Interviewer: The target is a DUF3081 domain-containing protein, with this sequence: MTHHWATRDALLLFDVIVSTGQYSEGARELSGIRAWHDYDGYTCWLSFKDLTLTITFHGGLLIECDHKQTRDEFDQQGRHLLATRKARR

The starting minibinder is: PFTEEEKKFLELAKTNAYKLWLFAMEVGPELAKALADFVEKHRKGEATEKDEERFIKVLRKNAPGKPPPFQ

The two are predicted to dock like this:
Amino acid sequence: MTHHWATRDALLLFDVIVSTGQYSEGARELSGIRAWHDYDGYTCWLSFKDLTLTITFHGGLLIECDHKQTRDEFDQQGRHLLATRKARR
Amino acid sequence: PFTEEEKKFLELAKTNAYKLWLFAMEVGPELAKALADFVEKHRKGEATEKDEERFIKVLRKNAPGKPPPFQ
């Protein structure tokens, strides 16, 4: 089942990972999701296995993924991280 | 002249735009559009003080009294 990502939720997920993830090779990583941005934060990327999610101010959201199973795993993990973020204060 | 808080908003728009984008989406679409317009000009090297004033005017209208989203 494919989850529709609003740009706001993708940015929130991005923020969770860059704020709490472990740094490795130019990105932050949490629960298998890597996050990085360009020098000023205009473009943000998330990756998970062969999935790449690109977030930009002008173009919104682009998801590239070869396998539905990977997309489903990403959607589940991302929704879990967002739910855990909202439960924390 | 800009207040100290308004200067912080401008600094975020120039150096860590995604955090201010999150803030603008919570506030509303008018601010989100104004932010996108300003950031795009800034990245091109075309942003002027008038562009900063335009963004801040929209910020004052849409988010009066709200502090910058940085902690």
């Amino acid at each position: 089942m494919t989850h529709h990502w609003a740009t706001r939720d993708a940015l929130l997920l991005f923020d969770v990972i860059v704020s709490t993830g472990q740094y490795s090779e130019g990105a932050r990583e949490l629960s298998g999701i890597r996050a990085w941005h360009d020098y000023d934060g205009y473009t943000c990327w998330l990756s998970f296995k062969d999935l790449t999610l690109t977030i930009t101010f002008h173009g919104g959201l682009l998801i590239e993924c070869d396998h539905k199973q990977t997309r489903d795993e990403f959607d589940q993990q991302g929704r879990h991280l967002l739910a855990t973020r909202k439960a924390r204060r | 002249p800009f207040t100290e808080e308004e200067k912080k908003f401008l600094e975020l728009a120039k150096t860590n735009a995604y955090k201010l984008w999150l803030f603008a989406m919570e506030v509303g679409p008018e601010l989100a559009k104004a932010l996108a317009d300003f950031v795009e000009k800034h990245r091109k090297g075309e942003a002027t003080e008038k562009d900063e004033e335009r963004f801040i005017k929209v910020l004052r209208k849409n988010a009066p009294g709200k502090p910058p989203p940085f902690q």

All structures and outcomes here are computed predictions, judged at the binding interface, rather than measurements.

The binder's Arg43 forms salt bridges with target Asp38 and Asp40 and rests against Tyr42. True or false: with R43P, predicted binding is weaker than at the start.

Designer: True, it is predicted to bind less well, and no reliable complex emerges. Proline removes the charge and probably disturbs the binder's third helix.

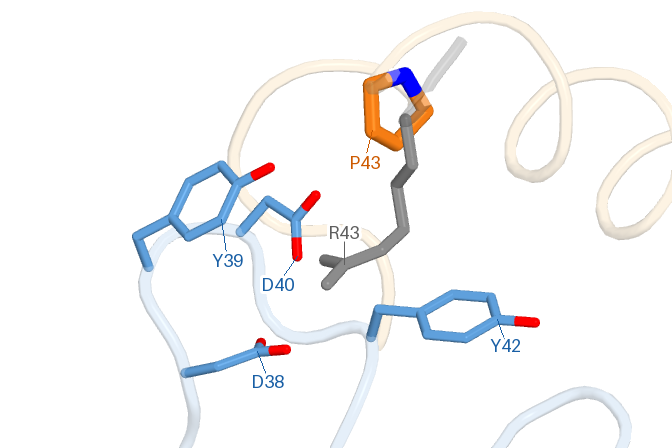
R43P beside target Asp38, Tyr39, Asp40 and Tyr42, with the old side chain gray, the new one orange and target residues blue. Here and below, any dashes link polar atoms that lie close in one sampled model; the text counts only contacts that most of the models share.

Interviewer: Binder Asn16, in a loop, only grazes target Asp40. Would N16R tighten or loosen the grip?

Designer: Neither, the predictions suggest. Arg16 meets target His37 and makes a backbone hydrogen bond with Asp40, but binder Tyr18 loses His37, so the changes may cancel.

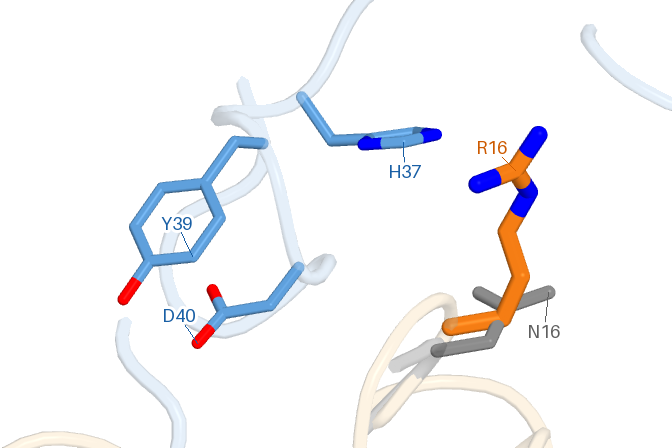
N16R near target His37, Tyr39 and Asp40.

Interviewer: Lys14, in the binder's first helix, also brushes target Asp40. Could K14R give a tighter hold?

Designer: No, the modelled hold stays similar. Binder Glu40 picks up target His58, but Arg14 itself hardly reaches Asp40, so this charge-preserving swap probably matters little.

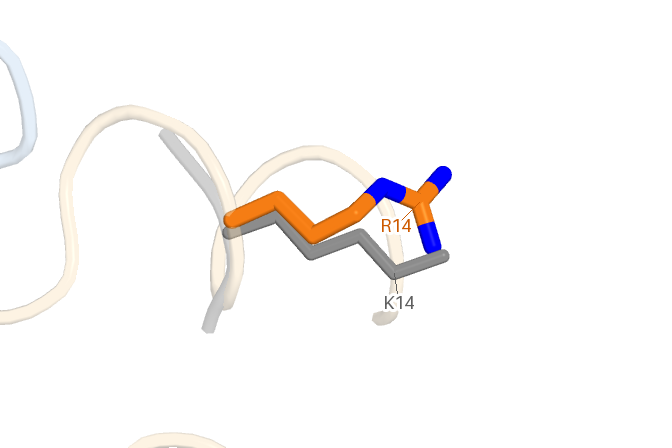
K14R, with no target residue close enough to draw.

Interviewer: Trp21, in the binder's second helix, lies against target Leu11 and Phe57. Would W21K be expected to raise or lower binding?

Designer: Raise it, most likely, and this candidate becomes the parent sequence for further mutations. Lys21 keeps both contacts and adds a hydrogen bond to the backbone of Phe57. Its carbon chain apparently supplies enough packing, while its amine reaches a partner that tryptophan leaves unused.

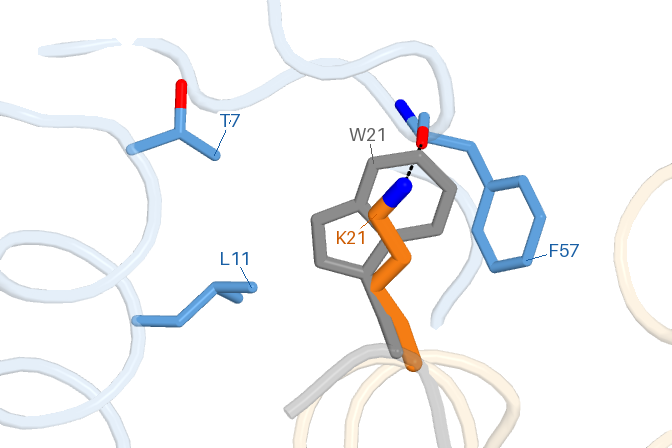
W21K with target Thr7, Leu11 and Phe57.

Interviewer: Binder Pro68 sits in a loop without lasting target contact. Explain whether P68F gains or loses affinity compared with the parent sequence.

Designer: It loses predicted affinity. Phe68 makes no consistent contact either, so the interface doesn't explain the loss.

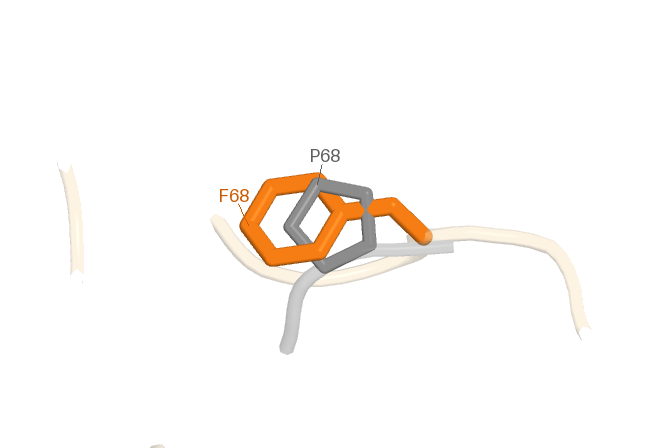
P68F, with no target residue near enough to show.

Interviewer: Binder Arg43 still pairs with target Asp38 and Asp40. In what direction, if any, would R43K move binding?

Designer: Downward, in the prediction. Lysine keeps the Asp40 salt bridge and touches target Tyr42, but loses Asp38. Arginine's broad, forked tip seems better at spanning both acids than lysine's amine.

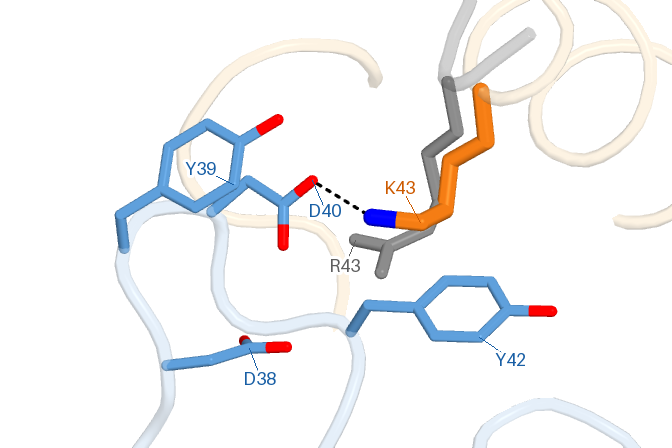
R43K facing target Asp38, Tyr39, Asp40 and Tyr42.

Interviewer: Binder Thr15 skims target Tyr39, Asp40 and Gly41. Binder Tyr18 nestles among target Leu11, Phe14, Asp15, His37 and Cys44, hydrogen-bonding to Asp15 and, backbone to backbone, Gly41. True or false: with T15N and Y18T, the binder no longer binds as well as the parent sequence.

Designer: True, predicted binding is far weaker, with no convincing placement on the target. Threonine is probably too small to fill the ring's place, though the two mutations' effects can't be separated.

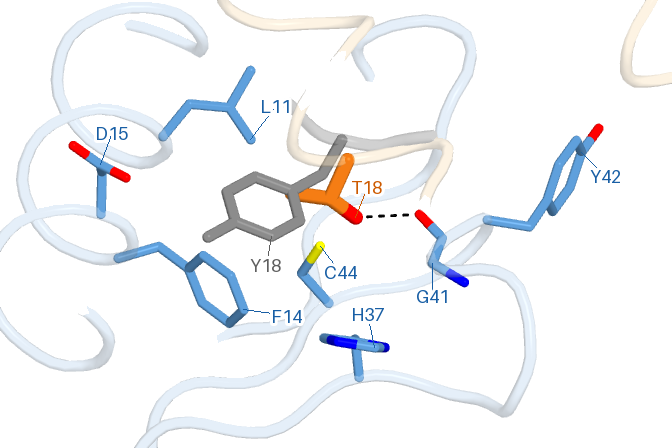
Y18T among target Leu11, Phe14, Asp15, His37, Gly41, Tyr42 and Cys44.

Interviewer: Glu40, in the binder's third helix, touches and hydrogen-bonds to target Tyr42 and His58. Would E40T tighten or loosen the grip?

Designer: Neither is expected. Thr40 retains only the His58 hydrogen bond, while binder Lys21 gains one to the backbone of target Thr56, which may compensate. The parent sequence keeps Glu40.

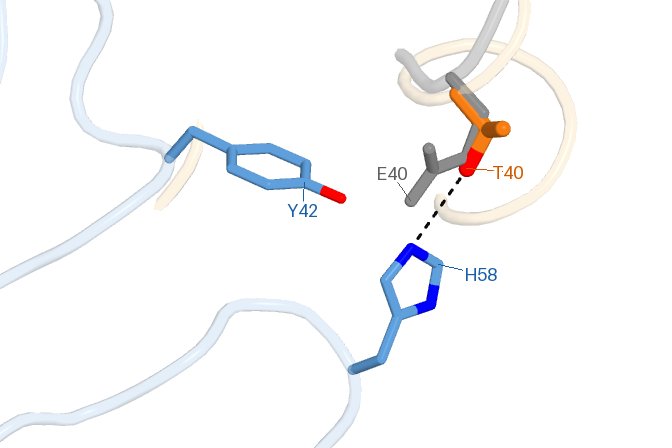
E40T beside target Tyr42 and His58.

Interviewer: Binder Lys21 contacts target Leu11 and Phe57 and bonds to the latter's backbone. Could K21Y give a tighter hold?

Designer: No, the computed hold is looser. Tyrosine touches both residues but lacks the backbone hydrogen bond, just as tryptophan does. That supports the idea that this bond is lysine's advantage.

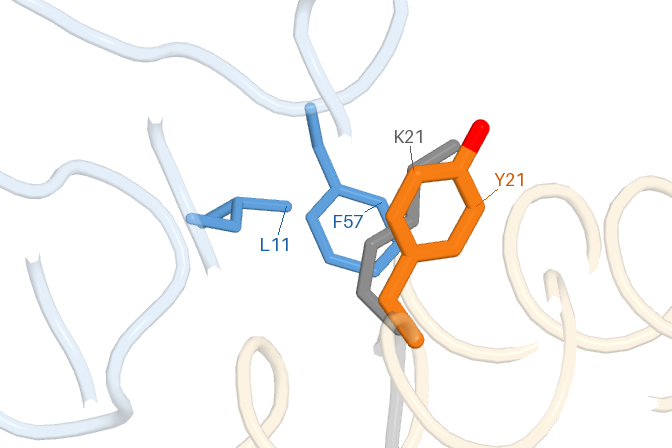
K21Y against target Leu11 and Phe57.

Interviewer: Binder Arg43 leans on target Tyr42 as well as bridging the aspartates. Relative to the parent sequence, would R43L raise or lower binding?

Designer: It is predicted to lower it greatly, leaving no dependable bound arrangement. Leucine suits a helix, so the likely problem is a nonpolar side chain facing two acids.

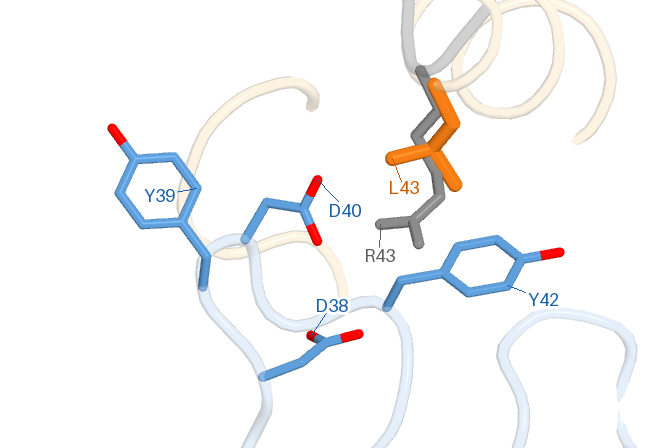
R43L near target Asp38, Tyr39, Asp40 and Tyr42.

Interviewer: Binder Leu22 rests on target Leu11, Leu12 and Asp15, while binder Arg43 engages Asp38, Asp40 and Tyr42. Explain whether a candidate with L22M and R43H gains or loses affinity.

Designer: Neither; predicted affinity is about conserved, and neither mutation is kept. Met22 retains target Leu11 and Asp15, while His43 gives up the salt bridges but hydrogen-bonds to Asp40 and touches Tyr42. Binder Tyr18 and Glu40 lose their packing with target His37 and Tyr42, respectively. A polar ring may stand in for arginine, or methionine may offset a loss.

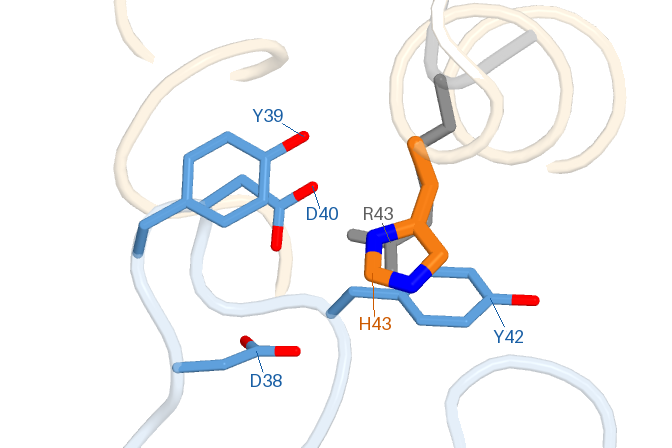
R43H with target Asp38, Tyr39, Asp40 and Tyr42.

Interviewer: Leu22 meets target Leu11, Leu12 and Asp15 from within the binder's second helix. In what direction, if any, would L22P move binding?

Designer: Sharply downward, by prediction, with no trustworthy docked structure. Proline lacks the backbone hydrogen that leucine and methionine contribute to a helix, so it probably distorts a stretch carrying much of the interface.

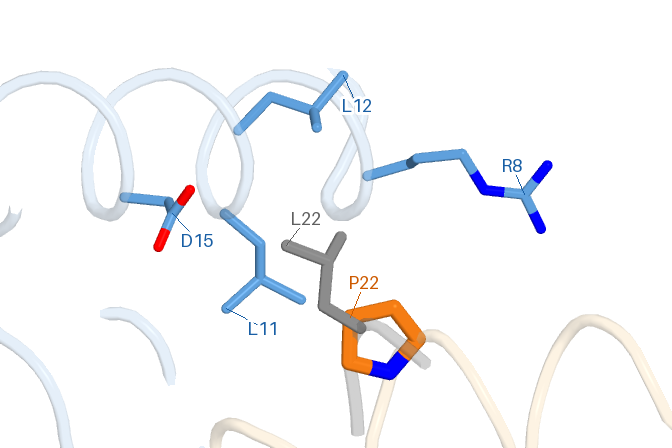
L22P near target Arg8, Leu11, Leu12 and Asp15.

Interviewer: Leu35, in the binder's third helix, presses against target Phe57. True or false: with L35V, the binder no longer binds as well as the parent sequence.

Designer: False; it is predicted to bind better, and L35V joins W21K in the parent sequence. Val35 only grazes Phe57, while binder Tyr18 loses target His37 and binder Leu22 loses target Asp15. These contacts don't explain the gain, though a smaller side chain might let the helices settle more comfortably.

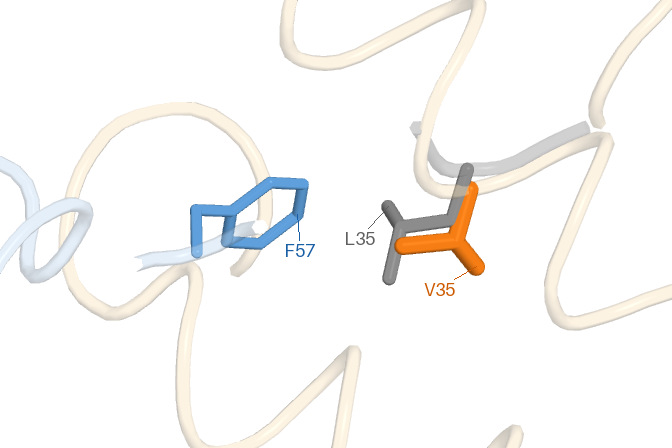
L35V beside target Phe57.

Interviewer: Binder Lys19 forms a salt bridge with target Asp15, and binder Glu40 bonds to target Tyr42 and His58. Would K19Y with E40M tighten or loosen the grip?

Designer: Loosen it greatly, the predictions say. Tyr19 touches and hydrogen-bonds to Asp15, while binder Tyr18 loses its hold on that residue, despite new packing with target His37 and Gly41. Met40 merely rests on Tyr42. Lost polar pairing at either site could be responsible.

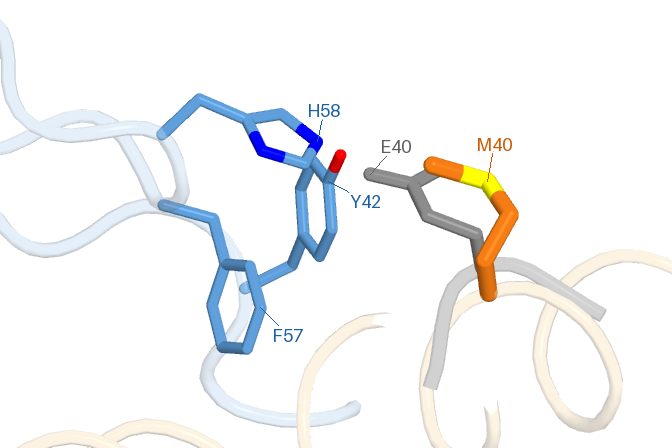
E40M with target Tyr42, Phe57 and His58.

Interviewer: Binder Met25 now lies against target Arg8. Could M25L give a tighter hold?

Designer: No, the predicted hold stays similar, so Met25 remains. Leucine also meets Arg8, and binder Tyr18 regains target His37. Either nonpolar side chain seems adequate here.

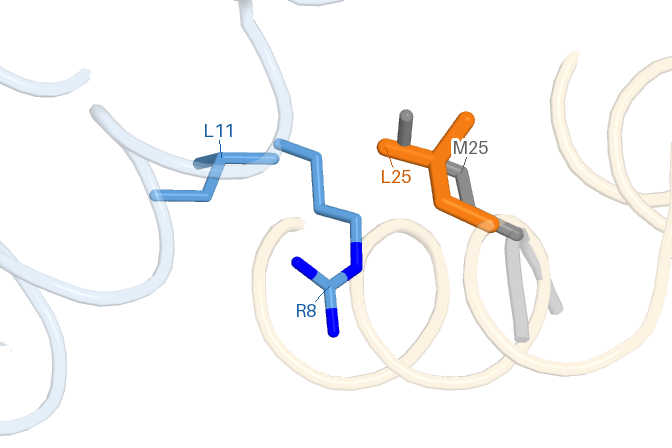
M25L near target Arg8 and Leu11.

Interviewer: Glu26, in the binder's second helix, now scarcely reaches target Arg8, and Ala32, in its third, has no stable target contact. Would E26D with A32Q be expected to raise or lower binding?

Designer: Raise it, most likely, and both are kept. Asp26 forms a salt bridge with Arg8, as Glu26 does in the starting design, while Gln32 finds no lasting partner on the target. The shorter acid may place its charge better in this background, but neither mutation can take sole credit.

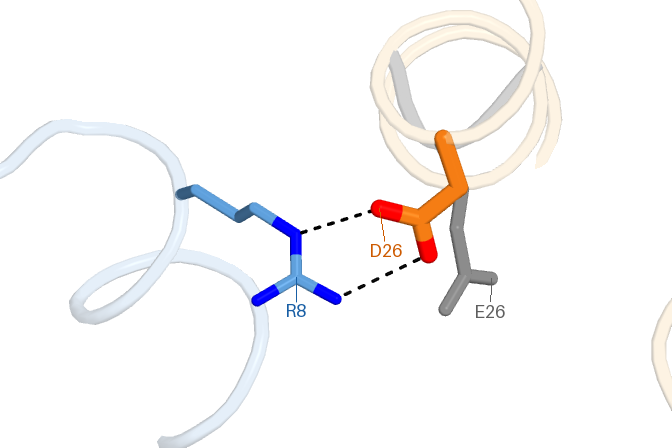
E26D facing target Arg8.

Interviewer: Which candidate is best overall?

Designer: The one carrying W21K, E26D, A32Q and L35V. It is predicted to bind far better than the start, with a confidently modelled interface. Its sequence is: PFTEEEKKFLELAKTNAYKLKLFAMDVGPELQKAVADFVEKHRKGEATEKDEERFIKVLRKNAPGKPPPFQ

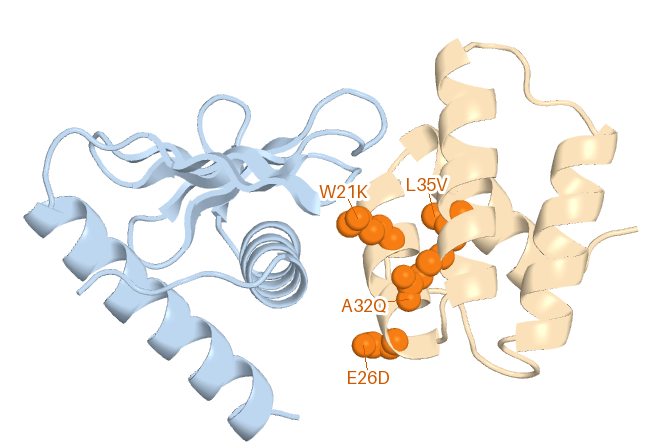
The final complex, with the target pale blue, the binder pale orange and side chains that differ from the start as orange spheres.

Interviewer: What does this target want from a binder?

Designer: The predictions favor nonpolar packing bordered by well-placed polar partners. On the binder's second helix, aromatic Tyr18 fits among target Leu11, Phe14 and Cys44 and bonds to Asp15, with nonpolar residues at 22 and 25 alongside. Positive Lys19 pairs with target Asp15, and negative Asp26 with target Arg8. At 21, lysine, which reaches the backbone of target Phe57, is preferred to either aromatic tried. The backbone of binder residues 16 to 18 bonds to target Asp40 and Gly41.

On the binder's third helix, the predictions favor the smaller valine at 35 and Arg43 spanning target Asp38 and Asp40, although histidine at 43 is tolerated alongside L22M. Binder Val39 covers target Tyr42 and Phe57, and either glutamate or threonine at 40 can bond to target His58.

They disfavor proline at binder positions 22 and 43, leucine or lysine at 43, and phenylalanine at 68. Replacing Tyr18 or Lys19 also looks risky, though that evidence comes only from paired mutations.